How does a small helical protein grip a surface made mostly of loops, where greasy methionines and a phenylalanine lie among lysines and other polar side chains? It has to cover the nonpolar parts without stranding a charge or a hydrogen-bonding group. That is the problem posed by this site on pseudoazurin, a copper protein from Alphaproteobacteria.

The target sequence: MIGRIALAATMMATAMGFAQAADHEIRMLNKGAGGFMVFEPAFIQAAVGDTVTFVPTDKSHDAGSITGMAPAGSMPFRGKINEKLTVKLDAEGLYGVKCTPHYGMGMVALIAAGKPVNLDEARAVKHPGKAQKAFEALLARAAAAQ

The starting binder, 64 residues long: DEEEDLLLLFKPIAKFLLKNGGRKELEKLKKAMKGKTNEEKMKILTKAQDKMMEYKKKKYGDDQ

Here is the predicted structure of the unmutated complex.
Amino acid sequence: MIGRIALAATMMATAMGFAQAADHEIRMLNKGAGGFMVFEPAFIQAAVGDTVTFVPTDKSHDAGSITGMAPAGSMPFRGKINEKLTVKLDAEGLYGVKCTPHYGMGMVALIAAGKPVNLDEARAVKHPGKAQKAFEALLARAAAAQ
Amino acid sequence: DEEEDLLLLFKPIAKFLLKNGGRKELEKLKKAMKGKTNEEKMKILTKAQDKMMEYKKKKYGDDQ
């Protein structure tokens, strides 16, 4: 057998991966790992341009923004009770979320889109009932995640 | 704790019922919860809260 030089076409795969916006789900629950009336997860680290979908897994919940706990240039939002709501994270920073009927019970979430650029402003907001300690813990997580 | 959560939900509902002349409805709510587990009480209270929110929506919402 005569040996031949095989033409090996070496294809250099270019890394043509584009960063794609991720979709994050937060379930609205009557009972979860954190107790009664919870968002799960309650903390999300996301990127600017990602979406977050609030899923009405259990009835009687909504998801709404909190005045003073959103990045400059973001749009406030509030879903209807029992609504599946998708929000786009157009601005960098922290987004505080409440379930309106269960806010005083501590049904809150925190979304970090990129760096927590509005951390000082977010910490200054006062919350009713059990939401105060819940946000203190969530804000500590956001600060530590940098 | 669960009992604190039940109280946090119950108190606004009870205040609403008393303010709107619903003492009989408040007593019905208390009776329905008697002897129930905390999860069952929470379900009962959540339904009562939904009714309260629907009443407020009708009074201050699209139709009124």
């Amino acid at each position: 057998m005569i040996g031949r030089i095989a033409l090996a076409a070496t294809m250099m795969a270019t890394a043509m991966g584009f960063a794609q916006a991720a979709d994050h789900e937060i379930r609205m629950l009557n009972k979860g790992a954190g107790g009664f009336m919870v968002f799960e997860p309650a903390f999300i680290q996301a990127a600017v341009g990602d979406t977050v979908t609030f899923v009405p897994t259990d009835k009687s919940h909504d998801a709404g923004s909190i005045t003073g706990m959103a990045p400059a240039g973001s749009m406030p939002f509030r879903g209807k009770i029992n609504e599946k709501l998708t929000v786009k994270l157009d601005a960098e920073g922290l987004y505080g979320v409440k379930c309106t009927p269960h806010y005083g019970m501590g049904m809150v979430a925190l979304i970090a889109a990129g760096k927590p650029v509005n951390l000082d402003e977010a910490r200054a907001v006062k919350h009713p009932g059990k939401a105060q300690k819940a946000f203190e813990a969530l804000l500590a997580r956001a600060a530590a995640a940098q | 704790d669960e009992e604190e959560d039940l109280l946090l939900l119950f108190k606004p509902i009870a205040k609403f019922l008393l303010k709107n002349g619903g003492r009989k409805e408040l007593e019905k709510l208390k009776k329905a919860m008697k002897g129930k587990t905390n999860e069952e009480k929470m379900k009962i209270l959540t339904k009562a809260q939904d009714k309260m929110m629907e009443y407020k929506k009708k009074k201050y919402g699209d139709d009124q």

All structures and binding changes here come from a computational model judging predicted interfaces, and none is measured. Each variant carries one or more swaps in the binder and is compared with the template, the best design up to that point.

What does L8Y/Q49E do to the starting design? Binder Leu8, in helix 1, rests on target Met105 and Lys130, while Gln49, in helix 3, hydrogen-bonds to target His102 and the Pro101 backbone. The calculation favors this variant, which becomes the template. Tyr8 lies against target Gly104 and Met105, and Glu49 keeps the His102 bond while packing against that residue and Ser60. A carboxylate may be a good partner for the histidine, but neither swap can be credited alone.

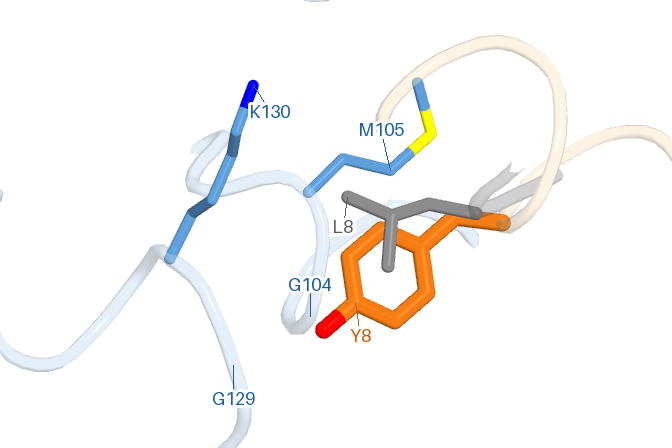
L8Y beside target Gly104, Met105 and Lys130, with the old side chain in gray, the new one in orange and target residues in blue. Only one of the repeated predictions is pictured each time, with dashes for its possible hydrogen bonds; the description keeps to bonds found in a majority of the models.

How does E39A fare? Binder Glu39, in helix 3, forms a salt bridge with target Lys31. By the model, the variant is far less likely to bind. Ala39 has no lasting contact and the pose shifts, suggesting that the charge pair helps hold the binder in place.

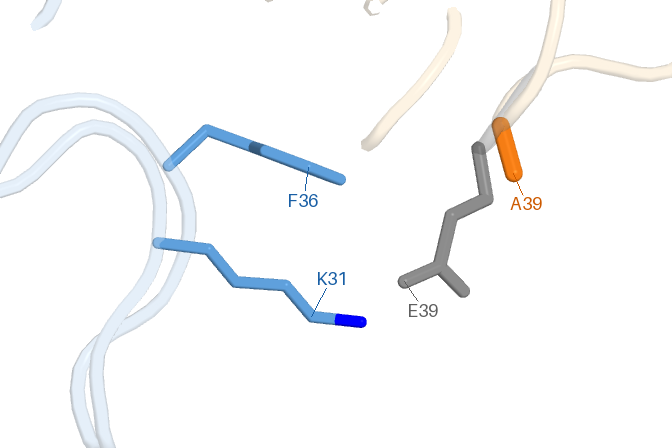
E39A with target Lys31 and Phe36.

What comes of L7R? Binder Leu7, in helix 1, makes no steady contact with the target. The model rates this variant more likely to bind, so it is the new template. Arg7 makes none either, but binder Leu9 gains packing against target Met37 and Met105. Any benefit is probably indirect, perhaps from placing a charge where a greasy side chain was exposed.

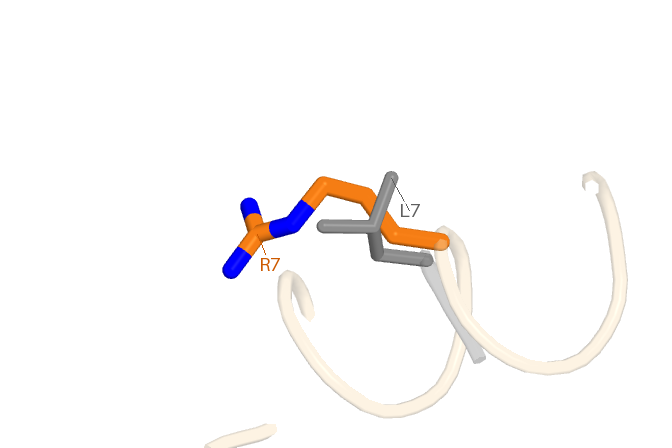
L7R, with no target residue near enough to draw.

What happens with D5E/Y8W/D50E? In the binder, Asp5 touches target Met105 and pairs with Lys130, Tyr8 covers target Gly104 and Met105, and Asp50 meets target Lys59 and hydrogen-bonds to Ser60. The predicted chance of binding is about the same, and the template stays. Glu5 keeps the salt bridge and Trp8 reaches target Pro128 and the Pro101 backbone, but Glu50 loses the Ser60 bond and Glu49 no longer packs on that serine. Gains and losses may cancel.

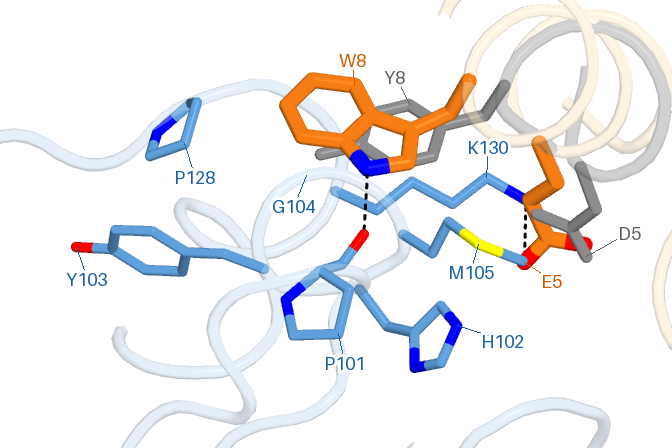
Y8W and D5E near target Pro101, Gly104, Met105, Pro128 and Lys130.

What is the effect of E49D? Binder Glu49 lies against target Ser60 and His102, hydrogen-bonding to the latter. The calculation strongly disfavors the swap. Asp49 retains the bond but not the packing, and binder helix 1 loses hydrogen bonds to target Gly104 and Lys130. With the charge unchanged, the likely issue is reach: a shorter side chain may meet the histidine only at a cost elsewhere.

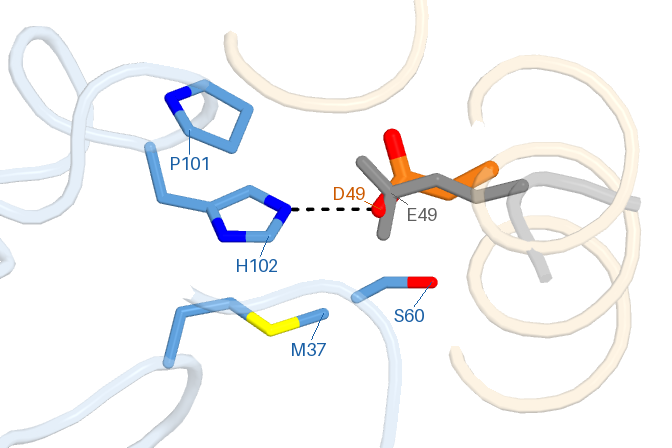
E49D among target Met37, Ser60, Pro101 and His102.

Where does Y8L/T46F/K58E lead? Binder Tyr8 packs against target Gly104 and Met105 and hydrogen-bonds to the Gly104 backbone. In helix 3, Thr46 only grazes target Asn30 and Met37, and Lys58 has no steady partner. This variant is favored by the calculation and takes over as template. Phe46 spreads across target Asn30, Phe36 and Met37, the restored Leu8 touches Met105, and Glu58 stays clear of the target. Covering that largely nonpolar patch is a plausible reason, though no variant isolates it.

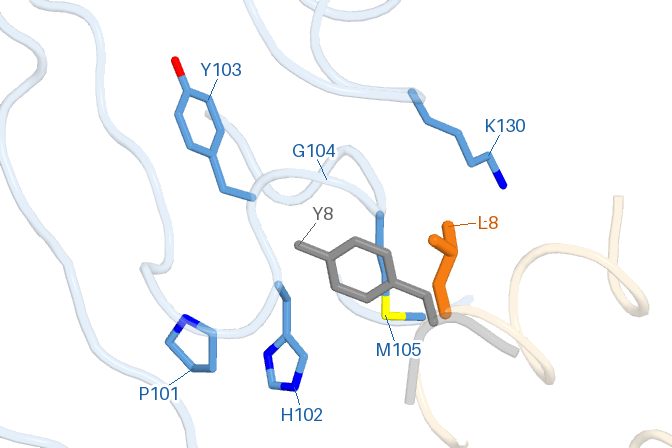
Y8L beside target Gly104, Met105 and Lys130.

What about L9V/E54D? Binder Leu9 sits against target Met37 and Met105, and Glu54, in helix 3, brushes target Asn82. Binding becomes much less likely, by the model. Asp54 gains a salt bridge to target Lys59, but Val9 no longer reaches Met37 and binder Met53 loses target Ile81. Lost nonpolar packing may outweigh the new charge pair, although either swap could be responsible.

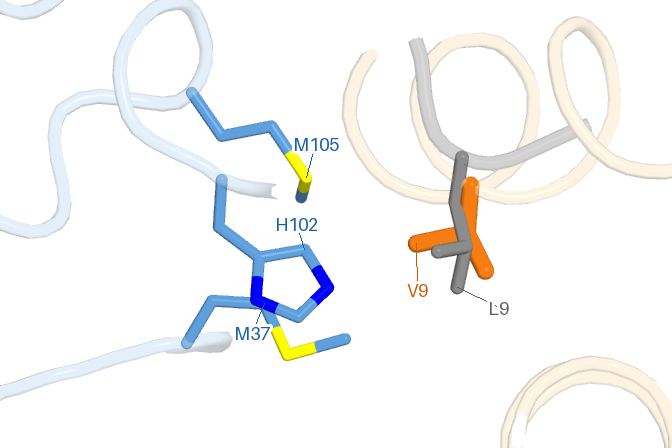
L9V with target Met37, His102 and Met105.

How does L6V compare? Binder Leu6, in helix 1, has no regular contact with the target. The variant is more likely to bind, by the model, and becomes the template. Val6 has none either, while binder Glu39 picks up packing against target Phe36. The helices may settle a little differently, but the contacts offer no firm explanation.

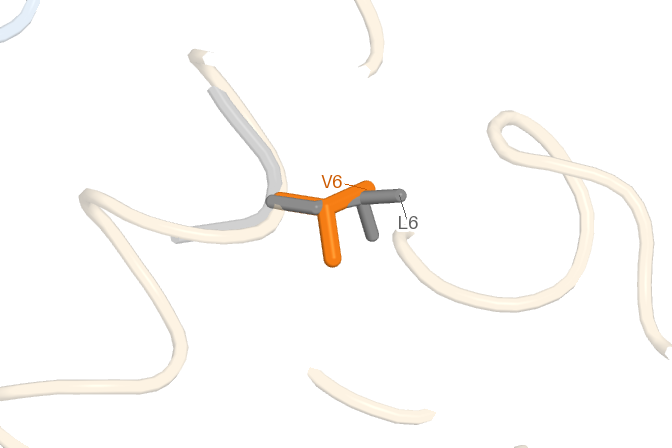
L6V, with no target residue within drawing range.

What follows from E49H? Binder Glu49 supplies both packing at target Ser60 and a hydrogen bond to His102. The swap is heavily disfavored by the calculation. His49 still bonds to and touches target His102 but leaves Ser60, and binder Glu39 slips off Phe36. A hydrogen bond alone appears insufficient, with glutamate's charge or shape probably mattering too.

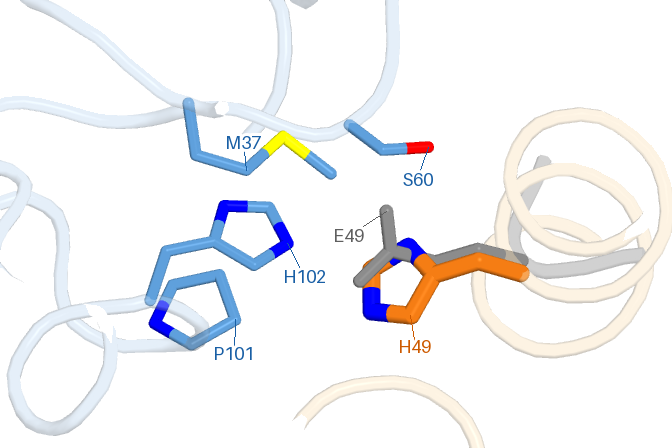
E49H facing target Ser60, Pro101 and His102.

And E49Y? The same binder glutamate, set against target Ser60 and His102, gives way to a large aromatic ring. The model finds this variant far less likely to bind. Tyr49 touches both target residues but makes no hydrogen bond, and binder Asp5, Glu39 and Met53 each lose some packing. The ring seems to occupy the space without satisfying the histidine.

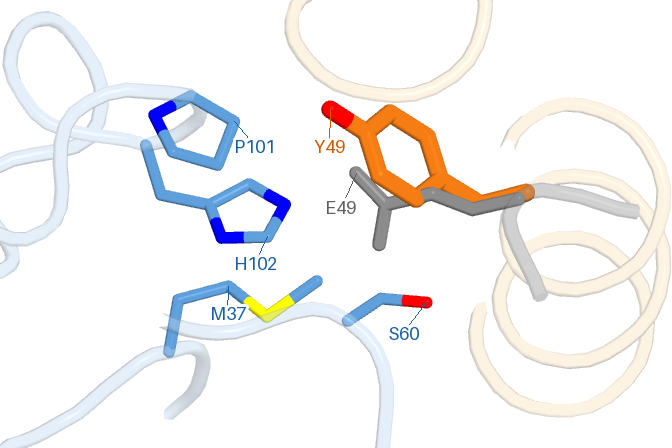
E49Y alongside target Met37, Ser60 and His102.

What does L9W/E39M/E49D bring? Binder Leu9 touches target Met37 and Met105, Glu39 engages target Lys31 and Phe36, and Glu49 holds target Ser60 and His102. The calculation comes down hard against the combination. It yields no reliable pose, so new contacts cannot be read. Removing the charge at 39 and shortening 49 were each costly alone, which leaves the effect of Trp9 unknown.

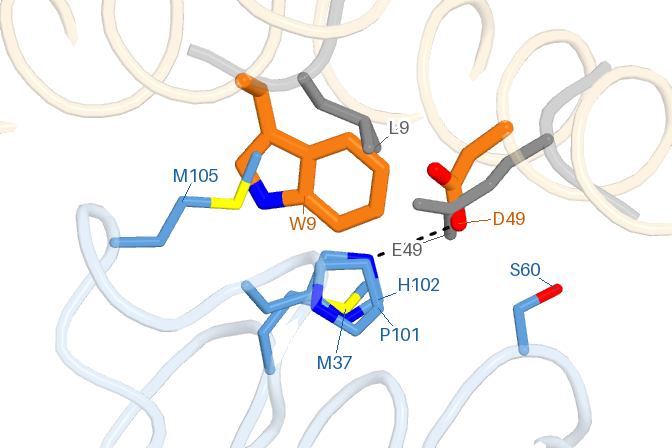
L9W and E49D with target Met37, Ser60, His102 and Met105.

How is F46M/D50N received? Binder Phe46 covers target Asn30, Phe36 and Met37, while Asp50 touches target Lys59 and hydrogen-bonds to Ser60. The model sees little difference, and the template is kept. Met46 and Asn50 reproduce those contacts. This suggests that position 46 need not be aromatic and that a neutral amide can serve at 50.

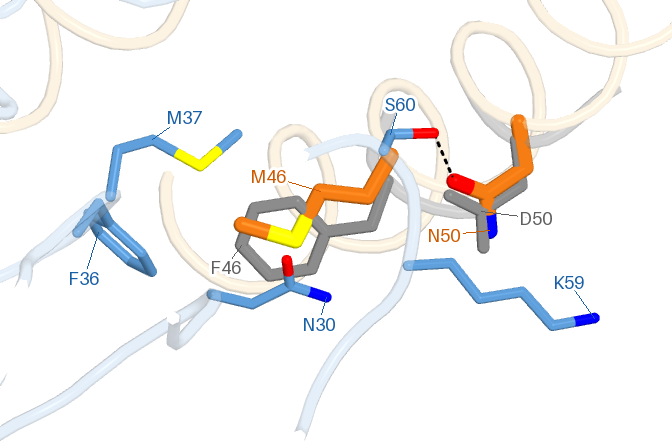
F46M and D50N against target Asn30, Phe36, Met37, Lys59 and Ser60.

What results from F46L/E49H/D50E? These binder residues run along helix 3, with Phe46 on target Asn30, Phe36 and Met37, Glu49 on Ser60 and His102, and Asp50 on Lys59 and Ser60. The variant is much less likely to bind, by the model. Leu46 misses Asn30, His49 keeps only His102, and Glu50 trades the Ser60 bond for a salt bridge to Lys59. Binder Glu39 also loses target Lys31. Since E49H alone was strongly disfavored, the other swaps need not be at fault.

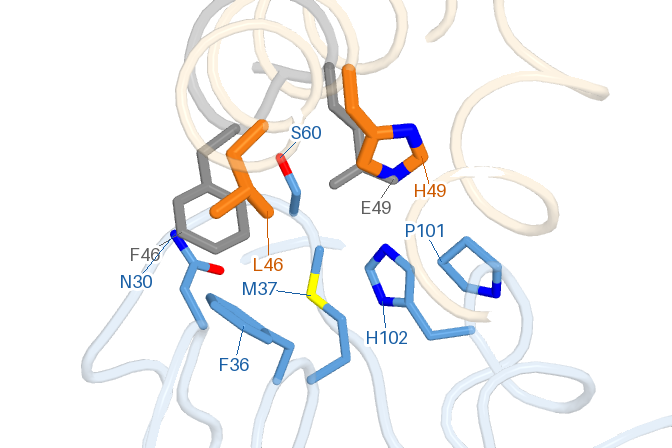
E49H and F46L near target Asn30, Phe36, Met37, Ser60 and His102.

What does the model make of E2W/D5W/E49Y? In binder helix 1, Glu2 touches target Phe36, and Asp5 lies on Phe36 and Met105 while pairing with Lys130. Binder Glu49 bonds to target His102. The variant is sharply disfavored, with no trustworthy pose. Three acids become bulky rings, which could crowd the interface and remove polar partners, though E49Y may be enough to explain the drop.

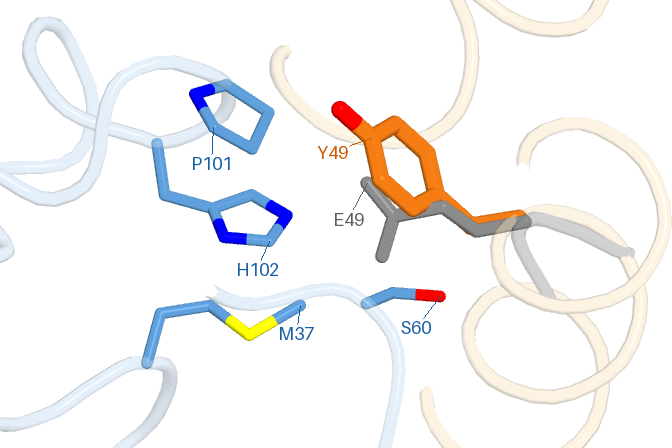
E49Y laid onto the template's pose, with target Ser60, Pro101 and His102.

What does E4D do? Binder Glu4, in helix 1, leans on target Lys130. The calculation is essentially indifferent, so the template stands. Asp4 only skims the lysine, while the backbone of binder Asp1 gains a hydrogen bond to it. This edge of the interface seems to accept either acid.

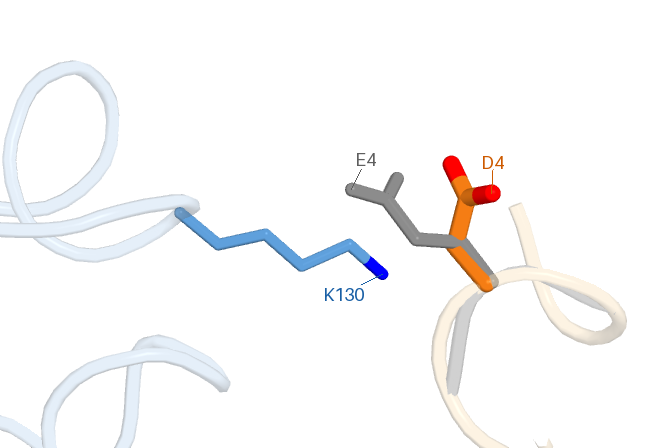
E4D next to target Lys130.

How does M42K turn out? Binder Met42, in helix 3, packs against target Phe36. The modelled chance of binding falls steeply, and no dependable pose emerges. Lysine has a similar length but a charged tip, which probably sits poorly against a nonpolar ring.

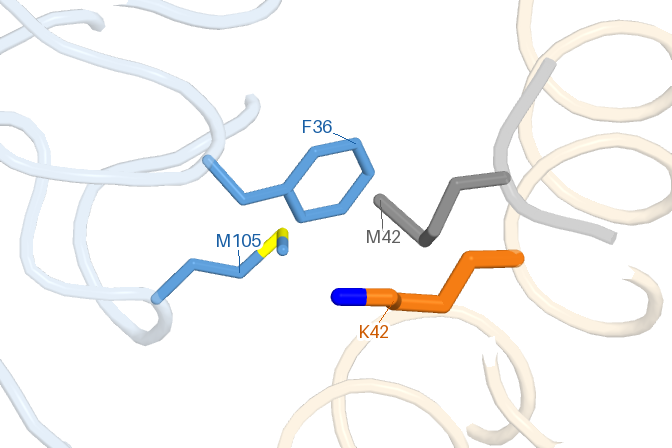
M42K with target Phe36 and Met105.

What happens with D1Y? Binder Asp1, at the start of the chain, has only a glancing contact with target Lys130. The calculation strongly disfavors this variant and cannot place it with confidence. So faint a contact does not explain the drop. Negative charge there might stabilize the start of helix 1 or attract the target's lysines.

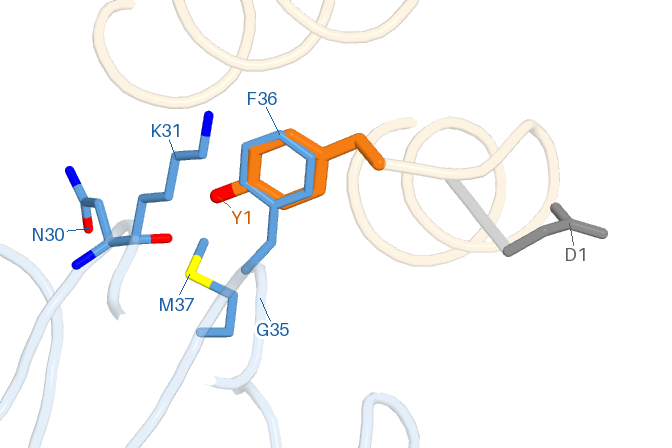
D1Y laid onto the template's pose, with target Asn30, Lys31, Phe36 and Met37.

Where does D1E/E49R/M53A land? Binder Asp1 skims target Lys130, Glu49 engages target Ser60 and His102, and Met53, in helix 3, rests on target Ser60, Ile81 and Pro101. By the model, binding is far less likely. Glu1 remains peripheral. Arg49 hydrogen-bonds to target Asn30 and the Lys59 backbone instead of His102, and Ala53 hardly reaches Ser60. Both the reversed charge and the lost packing are plausible causes.

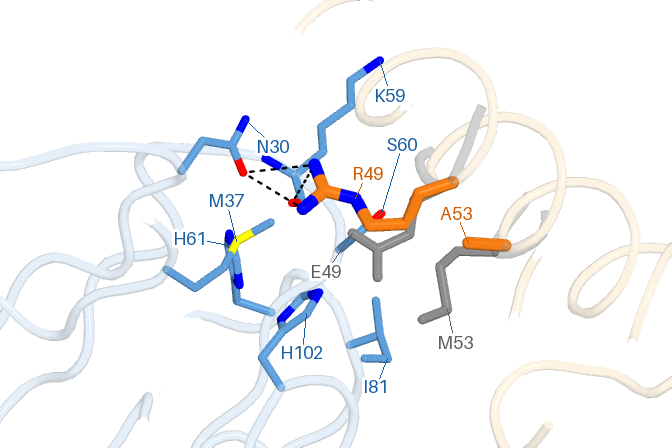
E49R and M53A among target Asn30, Lys59, Ser60, Ile81 and His102.

The best design overall is the template established by L6V. It carries L6V/L7R/T46F/Q49E/K58E, with position 8 back to leucine. The model is confident of its interface and rates it far more likely to bind than the start.

Its sequence: DEEEDVRLLFKPIAKFLLKNGGRKELEKLKKAMKGKTNEEKMKILFKAEDKMMEYKKEKYGDDQ

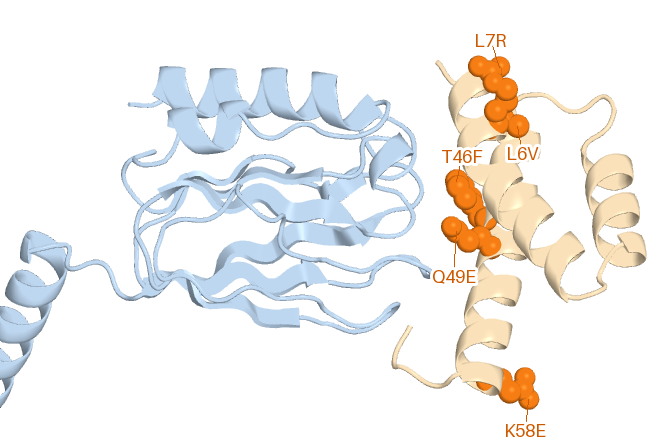
The final complex, with the target in pale blue, the binder in pale orange and side chains that differ from the start as orange spheres.

What, then, does this target want from a binder? The predictions favor nonpolar cover for target Phe36, Met37 and Met105, supplied by binder Leu8, Leu9, Met42 and a phenylalanine or methionine at 46, with Met53 against target Ile81 and Pro101. Among the polar contacts, the clearest preferences are for binder Glu49 at target His102 and Glu39 at target Lys31. The favored design also sets an acid at binder position 5 against target Lys130, and aspartate at 50 against target Ser60, where asparagine seems to serve too. Away from the interface, the calculation prefers binder Val6 and Arg7 to leucines.

The predictions argue against making binder position 49 shorter or aromatic, removing the acid at 39, and putting lysine at 42 or tyrosine at 1. Less certainly, because those swaps came with others, they discourage smaller side chains at 9 and 53 and arginine at 49.